Client: The target is a bacterial mRNA interferase: MMKENWVYCRGDIYCANLDPVVGSEQGGIRPVIVIQNDTGNKHAPTLIVATVTTRIHKKANMPTHFVIYDNPAFKEASVVQLEQIRTIDKSRIDNYLGKVTPREMVAIEKALSVSLAMEQLKKRPTKHKAKRTKE

The starting minibinder, 92 residues long, is: MSNEELKKEIAKVAKKLLSDKSDELNKKNIKDVYKLIILIRKYLRSLEEDEDTKILFKISDAIKKLAHNGDVPFKEVKKLFREYIKNYEKRQ

This is the structural model for those sequences.
Amino acid sequence: MMKENWVYCRGDIYCANLDPVVGSEQGGIRPVIVIQNDTGNKHAPTLIVATVTTRIHKKANMPTHFVIYDNPAFKEASVVQLEQIRTIDKSRIDNYLGKVTPREMVAIEKALSVSLAMEQLKKRPTKHKAKRTKE
Amino acid sequence: MSNEELKKEIAKVAKKLLSDKSDELNKKNIKDVYKLIILIRKYLRSLEEDEDTKILFKISDAIKKLAHNGDVPFKEVKKLFREYIKNYEKRQ
Repeated sequence: MMKENWVYCRGDIYCANLDPVVGSEQGGIRPVIVIQNDTGNKHAPTLIVATVTTRIHKKANMPTHFVIYDNPAFKEASVVQLEQIRTIDKSRIDNYLGKVTPREMVAIEKALSVSLAMEQLKKRPTKHKAKRTKE
Repeated sequence: MSNEELKKEIAKVAKKLLSDKSDELNKKNIKDVYKLIILIRKYLRSLEEDEDTKILFKISDAIKKLAHNGDVPFKEVKKLFREYIKNYEKRQ
């Protein structure tokens, strides 16, 4: 199927080329997880992604990290880095690798909220909170 | 749509896909493949698991690999949908 017709969904795992990068930005050809909402996934030429690395021994305790031990998309235990989020053009996407489970996405959203300082908004809920689309 | 309504619609569209005798994707059957991707996505957003969660998760990966990568044969996706429909209808 032509790549321009691909259906991108929140929680999809793709292989992507993140190069070039500067300094401590996560680069290379590696798995990324789509964290963008599905309206954006359908209509935008870009995706918002979190990067994945297997280098867990130095950063396992960071609150912006989530370690995935048991997902068939990965050959080994892998760290989702919610401090290494990026907007990328869809042309950077290579192969579909799989998807995170709903439980994994909840953990990813928690780590993202830490990275973006959004847990304070959750502690102050409004009475007119809009319905969230399930992901 | 409720999860039960989604599973019913998935079965309906899957039966239409299975009625296509082609062993390869074409302009006609690709529409049903896209619809199934979207329906299964909506079903799998729920944190509540049921009897069909495991097979539909497996199908969601297989159908996306067929449609995007071309590295899962259409025949294998059809086989998984036959398994889903058999189990779903057994409970009706």

Where do they meet?

Consultant: The binder's second and third helices cover a site that includes target Trp6, Val7, Asp12, Asp38 and the stretch from Tyr96 to Val106. Every structure and change in binding here is computed, and none is measured. I mark target residues as such; the others are the binder's.

Client: The first step is p.Tyr34His+p.Lys64Arg. What happens?

Consultant: Tyr34, in helix 2, touches target Met1, Asn5 and Val7. Lys64, in helix 3, forms a salt bridge with target Asp12, hydrogen-bonds to the target's Val7 backbone and touches its Tyr96. Predicted affinity decreases sharply. No reliable pose emerges, and this step cannot separate the mutations.

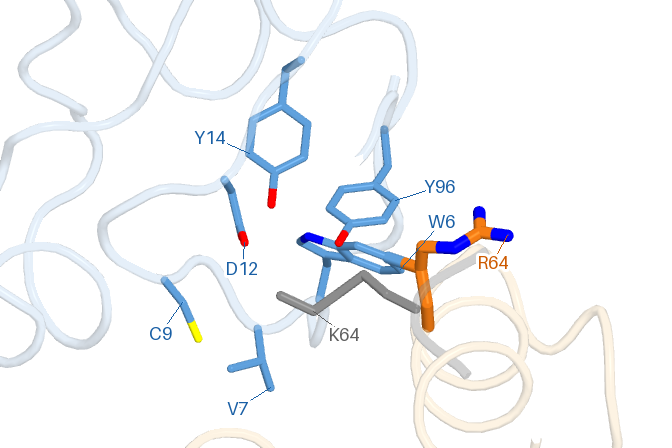
Binder p.Lys64Arg, old side chain gray and new orange, with target residues including Val7, Asp12 and Tyr96 in blue. These views use one predicted model apiece and draw its polar contacts as dashes; some don't hold up in repeat predictions, and the text doesn't count them.

Client: What about p.Arg41Leu?

Consultant: Arg41, in helix 2, rests against target Cys9 and pairs with target Asp38. Leucine scores far below the reference, meaning the best design so far. Its placement is uncertain, but a hydrophobic side chain may suit this polar spot poorly.

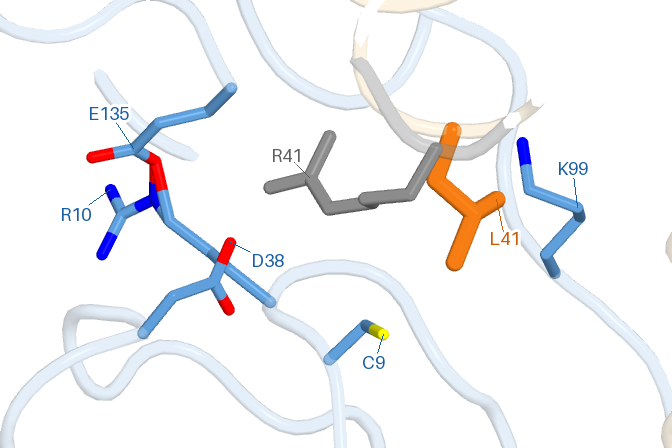
Binder p.Arg41Leu, overlaid on the earlier pose, with target Cys9 and Asp38.

Client: And p.His68Met?

Consultant: His68, in helix 3, lies against target Trp6 and Val7, hydrogen-bonding to the latter's backbone. The calculation strongly disfavors methionine and yields no dependable pose. Perhaps a flexible chain cannot replace a flat ring.

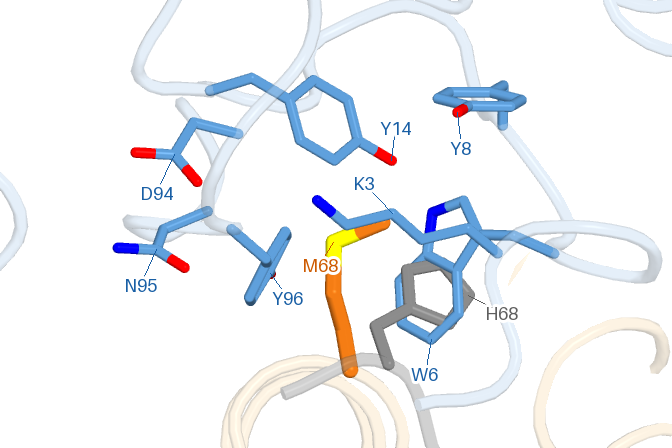
Binder p.His68Met with target Trp6, Tyr14 and Tyr96.

Client: What does p.Lys64Arg do alone?

Consultant: It replaces the lysine linking target Asp12 and the target's Val7 backbone. Predicted affinity decreases greatly, with no trustworthy pose. The charge is conserved, so arginine's broader tip is the likely problem.

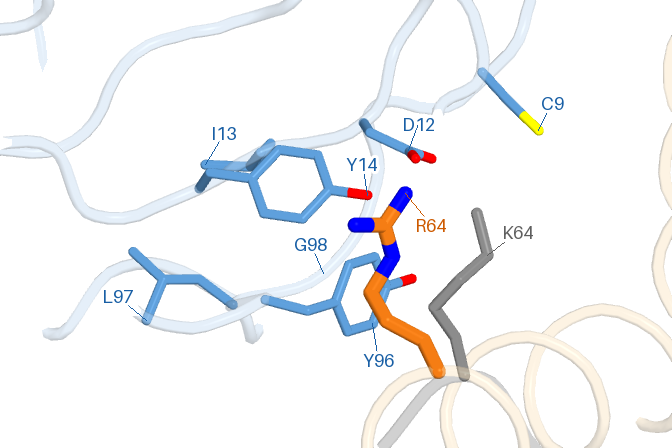
Binder p.Lys64Arg, overlaid on the earlier pose, with target Asp12 and Tyr96.

Client: How does p.Arg41Asp+p.Lys58Arg fare?

Consultant: Arg41 pairs with target Asp38, while Lys58, in helix 3, has no lasting target contact. The pair scores far above the start and becomes the reference. Asp41 touches target Cys9, Arg58 stays unengaged, and Leu44 gains target Pro102. Asp41 also sits near the like-charged target Asp38, so the contacts explain little, and neither mutation can take sole credit.

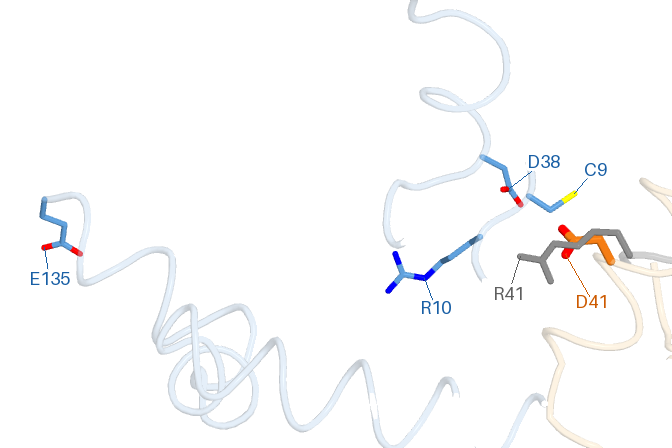
Binder p.Arg41Asp with target Cys9, Arg10 and Asp38.

Client: What about p.Arg45Met?

Consultant: Arg45, in helix 2, forms a salt bridge with target Asp38. Predicted affinity is about unchanged, and the reference stays. Methionine leans on target Arg10, while Leu44 loses target Pro102. The new packing may offset the losses.

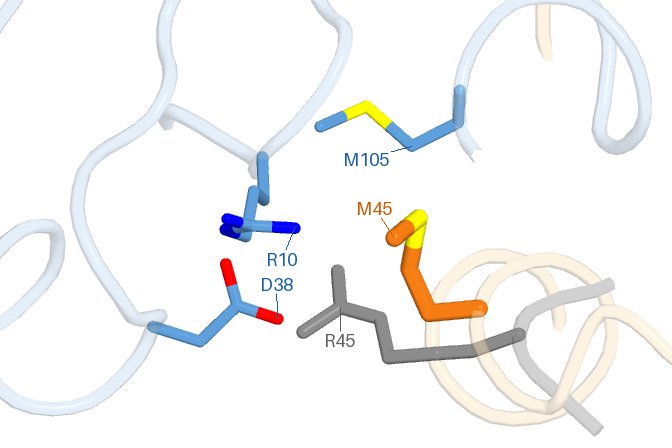
Binder p.Arg45Met with target Arg10 and Asp38.

Client: And p.Asn69Arg?

Consultant: Asn69, in helix 3, touches target Tyr96 and hydrogen-bonds to its backbone. Arginine is heavily disfavored by the calculation. Both interactions persist, so the contacts leave this unexplained.

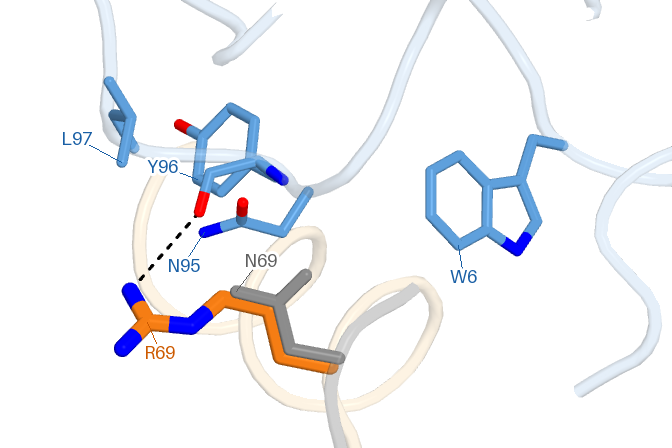
Binder p.Asn69Arg with target Asn95 and Tyr96.

Client: What comes of p.Asp61Val?

Consultant: Asp61, in helix 3, hydrogen-bonds to target Tyr96. Predicted affinity increases, and valine is carried forward. It settles against target Gly98, and Asp41 gains a salt bridge with target Lys99, although Leu44 and Ser60 lose packing. A compact nonpolar group plausibly fits the backbone that glycine leaves exposed.

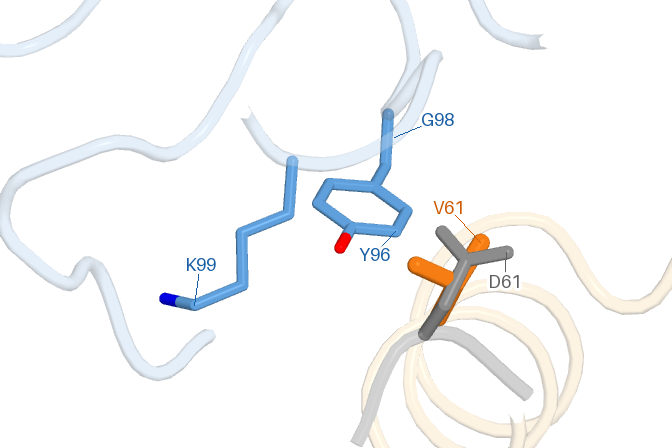
Binder p.Asp61Val with target Tyr96, Gly98 and Lys99.

Client: How about p.His68Ile?

Consultant: In this reference, His68 touches target Trp6 and hydrogen-bonds to target Val7 and Tyr14. The variant scores far below it. Isoleucine contacts target Trp6 and Tyr96 but loses target Val7 and the hydrogen bonds. Its branched shape may be a poor substitute for a ring.

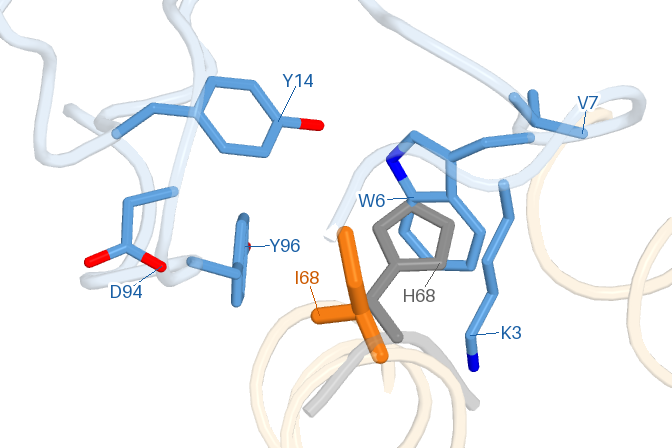
Binder p.His68Ile with target Trp6, Val7, Tyr14 and Tyr96.

Client: And p.Ile37Phe?

Consultant: Ile37, in helix 2, only grazes target Val7. Predicted affinity decreases. Phenylalanine reaches target Trp6 and Cys9, while Asp41 loses target Cys9 and its bridge to target Lys99. The ring may be crowding out its neighbor.

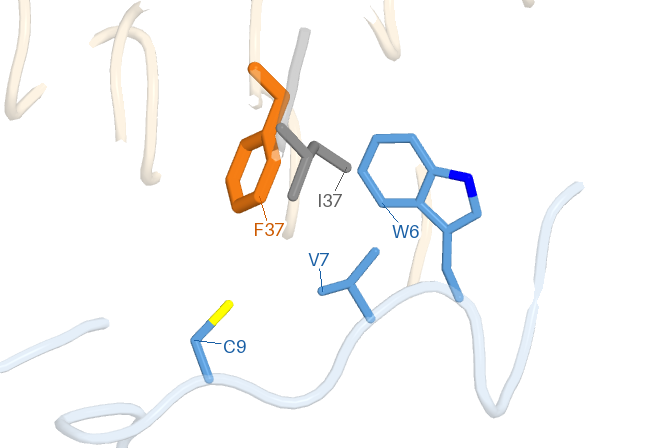
Binder p.Ile37Phe with target Trp6, Val7 and Cys9.

Client: What does p.Arg45Asn do?

Consultant: Arg45 still pairs with target Asp38. The calculation favors asparagine, which joins the reference. It hydrogen-bonds to that same aspartate, while Leu47 gains target Met105 and Glu49 gains target Pro102. A shorter polar side chain may let the adjoining binder loop approach more closely.

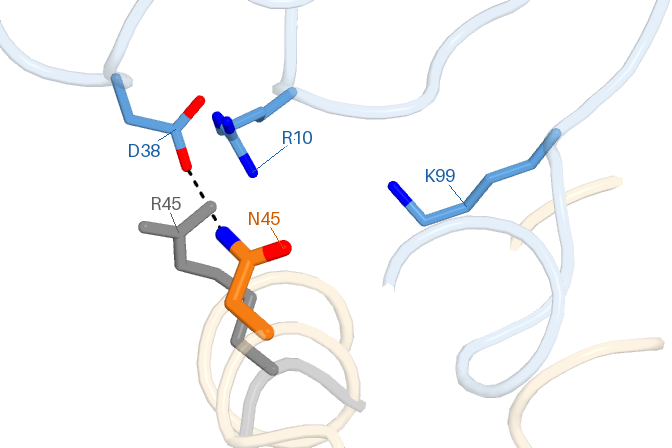
Binder p.Arg45Asn with target Arg10, Asp38 and Lys99.

Client: What about p.Asn69Tyr?

Consultant: Asn69 holds the backbone of target Tyr96. Predicted affinity decreases steeply. Tyrosine keeps that hydrogen bond and adds contact with target Trp6 and Asn95. The contacts offer no clear cause, though bulk could be unwelcome here.

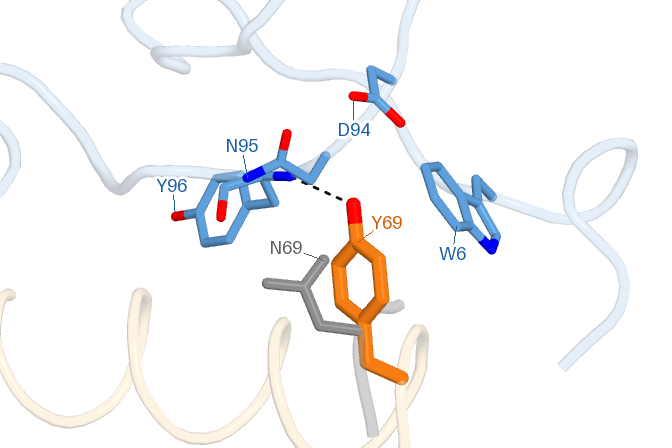
Binder p.Asn69Tyr with target Trp6, Asn95 and Tyr96.

Client: And p.His68Phe?

Consultant: His68 sits against target Trp6, with hydrogen bonds to target Val7 and Tyr14. Phenylalanine scores about level with the reference, which keeps histidine. It lacks those bonds but touches target Met1, Trp6, Val7 and Tyr96, and Tyr34 gains a bond to the target's Asn5 backbone. Set beside methionine and isoleucine, this suggests that a flat aromatic ring matters most.

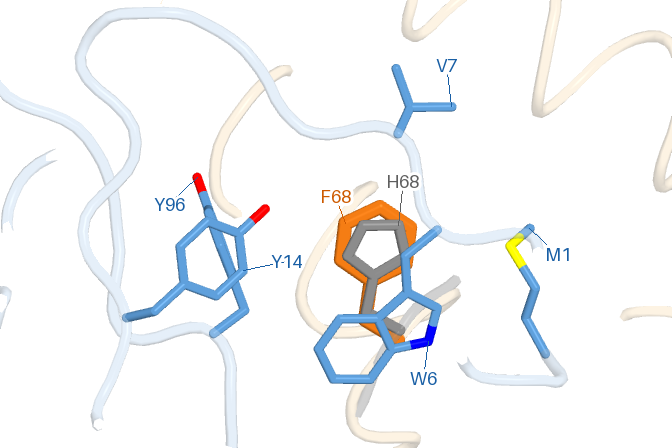
Binder p.His68Phe with target Met1, Trp6, Val7 and Tyr96.

Client: How does p.Asn69Leu fare?

Consultant: It replaces the amide bonded to the target's Tyr96 backbone with a similarly sized nonpolar group. The calculation disfavors it. Leucine touches target Trp6 instead, which probably fails to repay the lost hydrogen bond and packing.

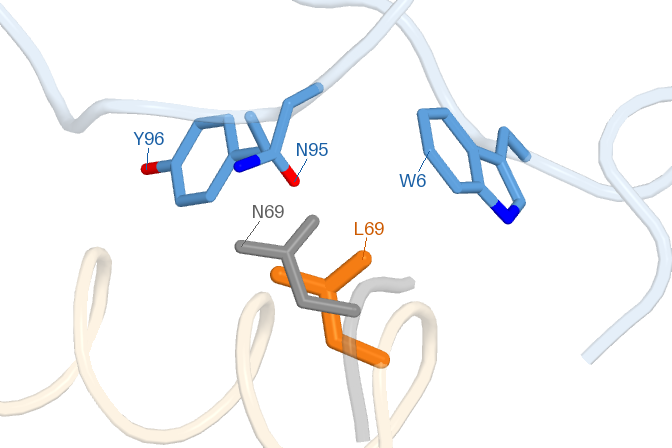
Binder p.Asn69Leu with target Trp6 and Tyr96.

Client: What about p.Val61Tyr+p.Asn69Ser?

Consultant: Val61 covers target Gly98, and Asn69 bonds to target Tyr96. Together the mutations score below the reference. Tyr61 spans target Leu97 and Gly98, Ser69 makes no stable contact, and Asn45 switches from target Asp38 to target Lys99. Serine may be too short, but either mutation could be responsible.

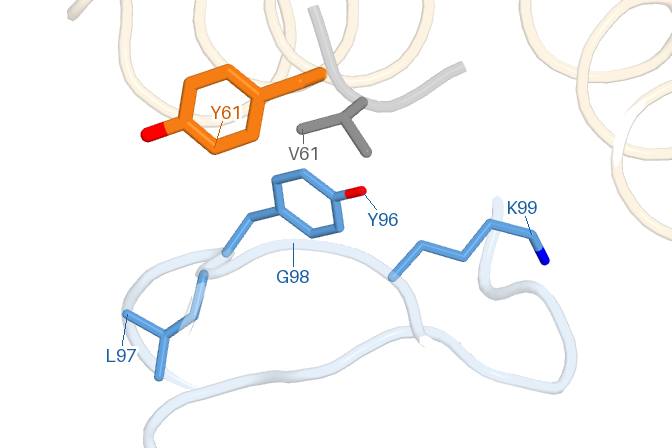
Binder p.Val61Tyr with target Leu97 and Gly98.

Client: And p.Ser60Met?

Consultant: Ser60, in helix 3, just brushes target Tyr96 and Lys99. Predicted affinity holds roughly steady, so serine stays. Methionine makes the same glancing contact, suggesting that this position contributes little.

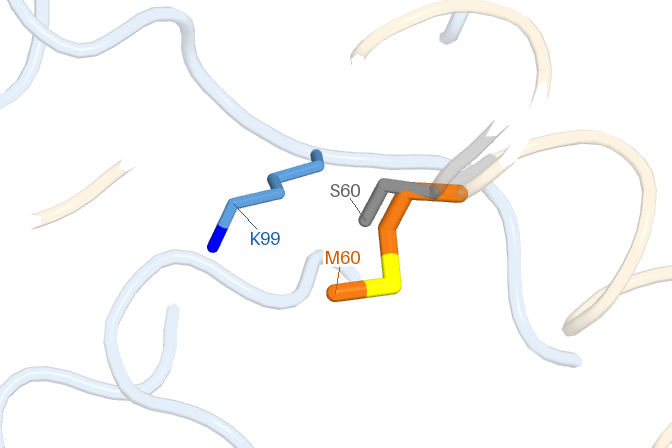
Binder p.Ser60Met with target Lys99.

Client: What comes of p.Glu49Val?

Consultant: Glu49, in the loop between helices 2 and 3, lies against target Pro102 and Arg103. Valine is strongly disfavored by the calculation. It finds no steady partner and the binder shifts, parting Tyr34 from target Met1 and Val7, and Asp41 from target Lys99. Glutamate's reach and charge may help position the loop.

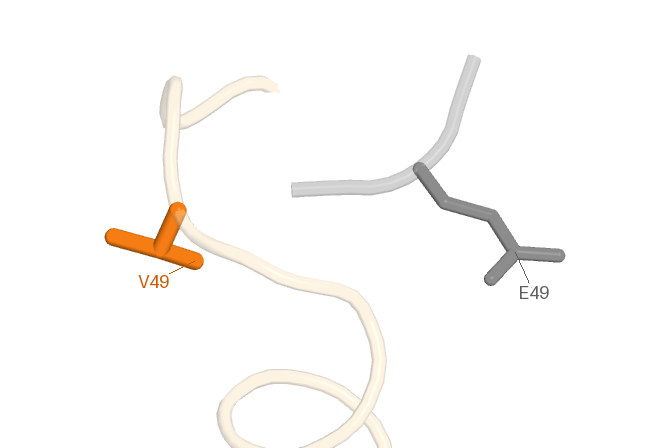
Binder p.Glu49Val, with the old binder overlaid on the new pose and no target residue near enough to draw.

Client: Which design is best overall?

Consultant: The one carrying p.Arg41Asp+p.Arg45Asn+p.Lys58Arg+p.Asp61Val. Its predicted affinity is far above the start's, and its interface is modelled with confidence. Its sequence is: MSNEELKKEIAKVAKKLLSDKSDELNKKNIKDVYKLIILIDKYLNSLEEDEDTKILFRISVAIKKLAHNGDVPFKEVKKLFREYIKNYEKRQ

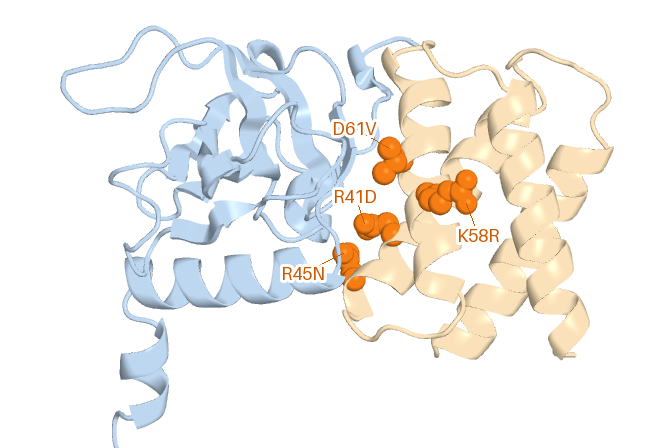
The whole final complex, target pale blue and binder pale orange, with side chains that differ from the start as orange spheres.

Client: So what does this target want from a binder?

Consultant: The predictions favor a closely fitted helix 3. That means lysine at 64 for target Asp12 and the target's Val7 backbone, a flat ring at 68 against target Trp6 and Val7, and asparagine at 69 for the target's Tyr96 backbone. Compact, nonpolar valine suits 61, over target Gly98.

In helix 2, they favor short polar side chains near target Asp38: asparagine at 45 and aspartate at 41, although the latter is only seen alongside Arg58. In the loop, they favor keeping glutamate at 49, beside target Pro102 and Arg103. Tyr34, Leu47 and Phe57 supply packing, but no step isolates their contributions.

The predictions argue against arginine at 64, methionine or isoleucine at 68, bulky or nonpolar replacements at 69, phenylalanine at 37, leucine at 41 and valine at 49. Extra contact from a larger side chain is no guarantee of higher predicted affinity on this surface.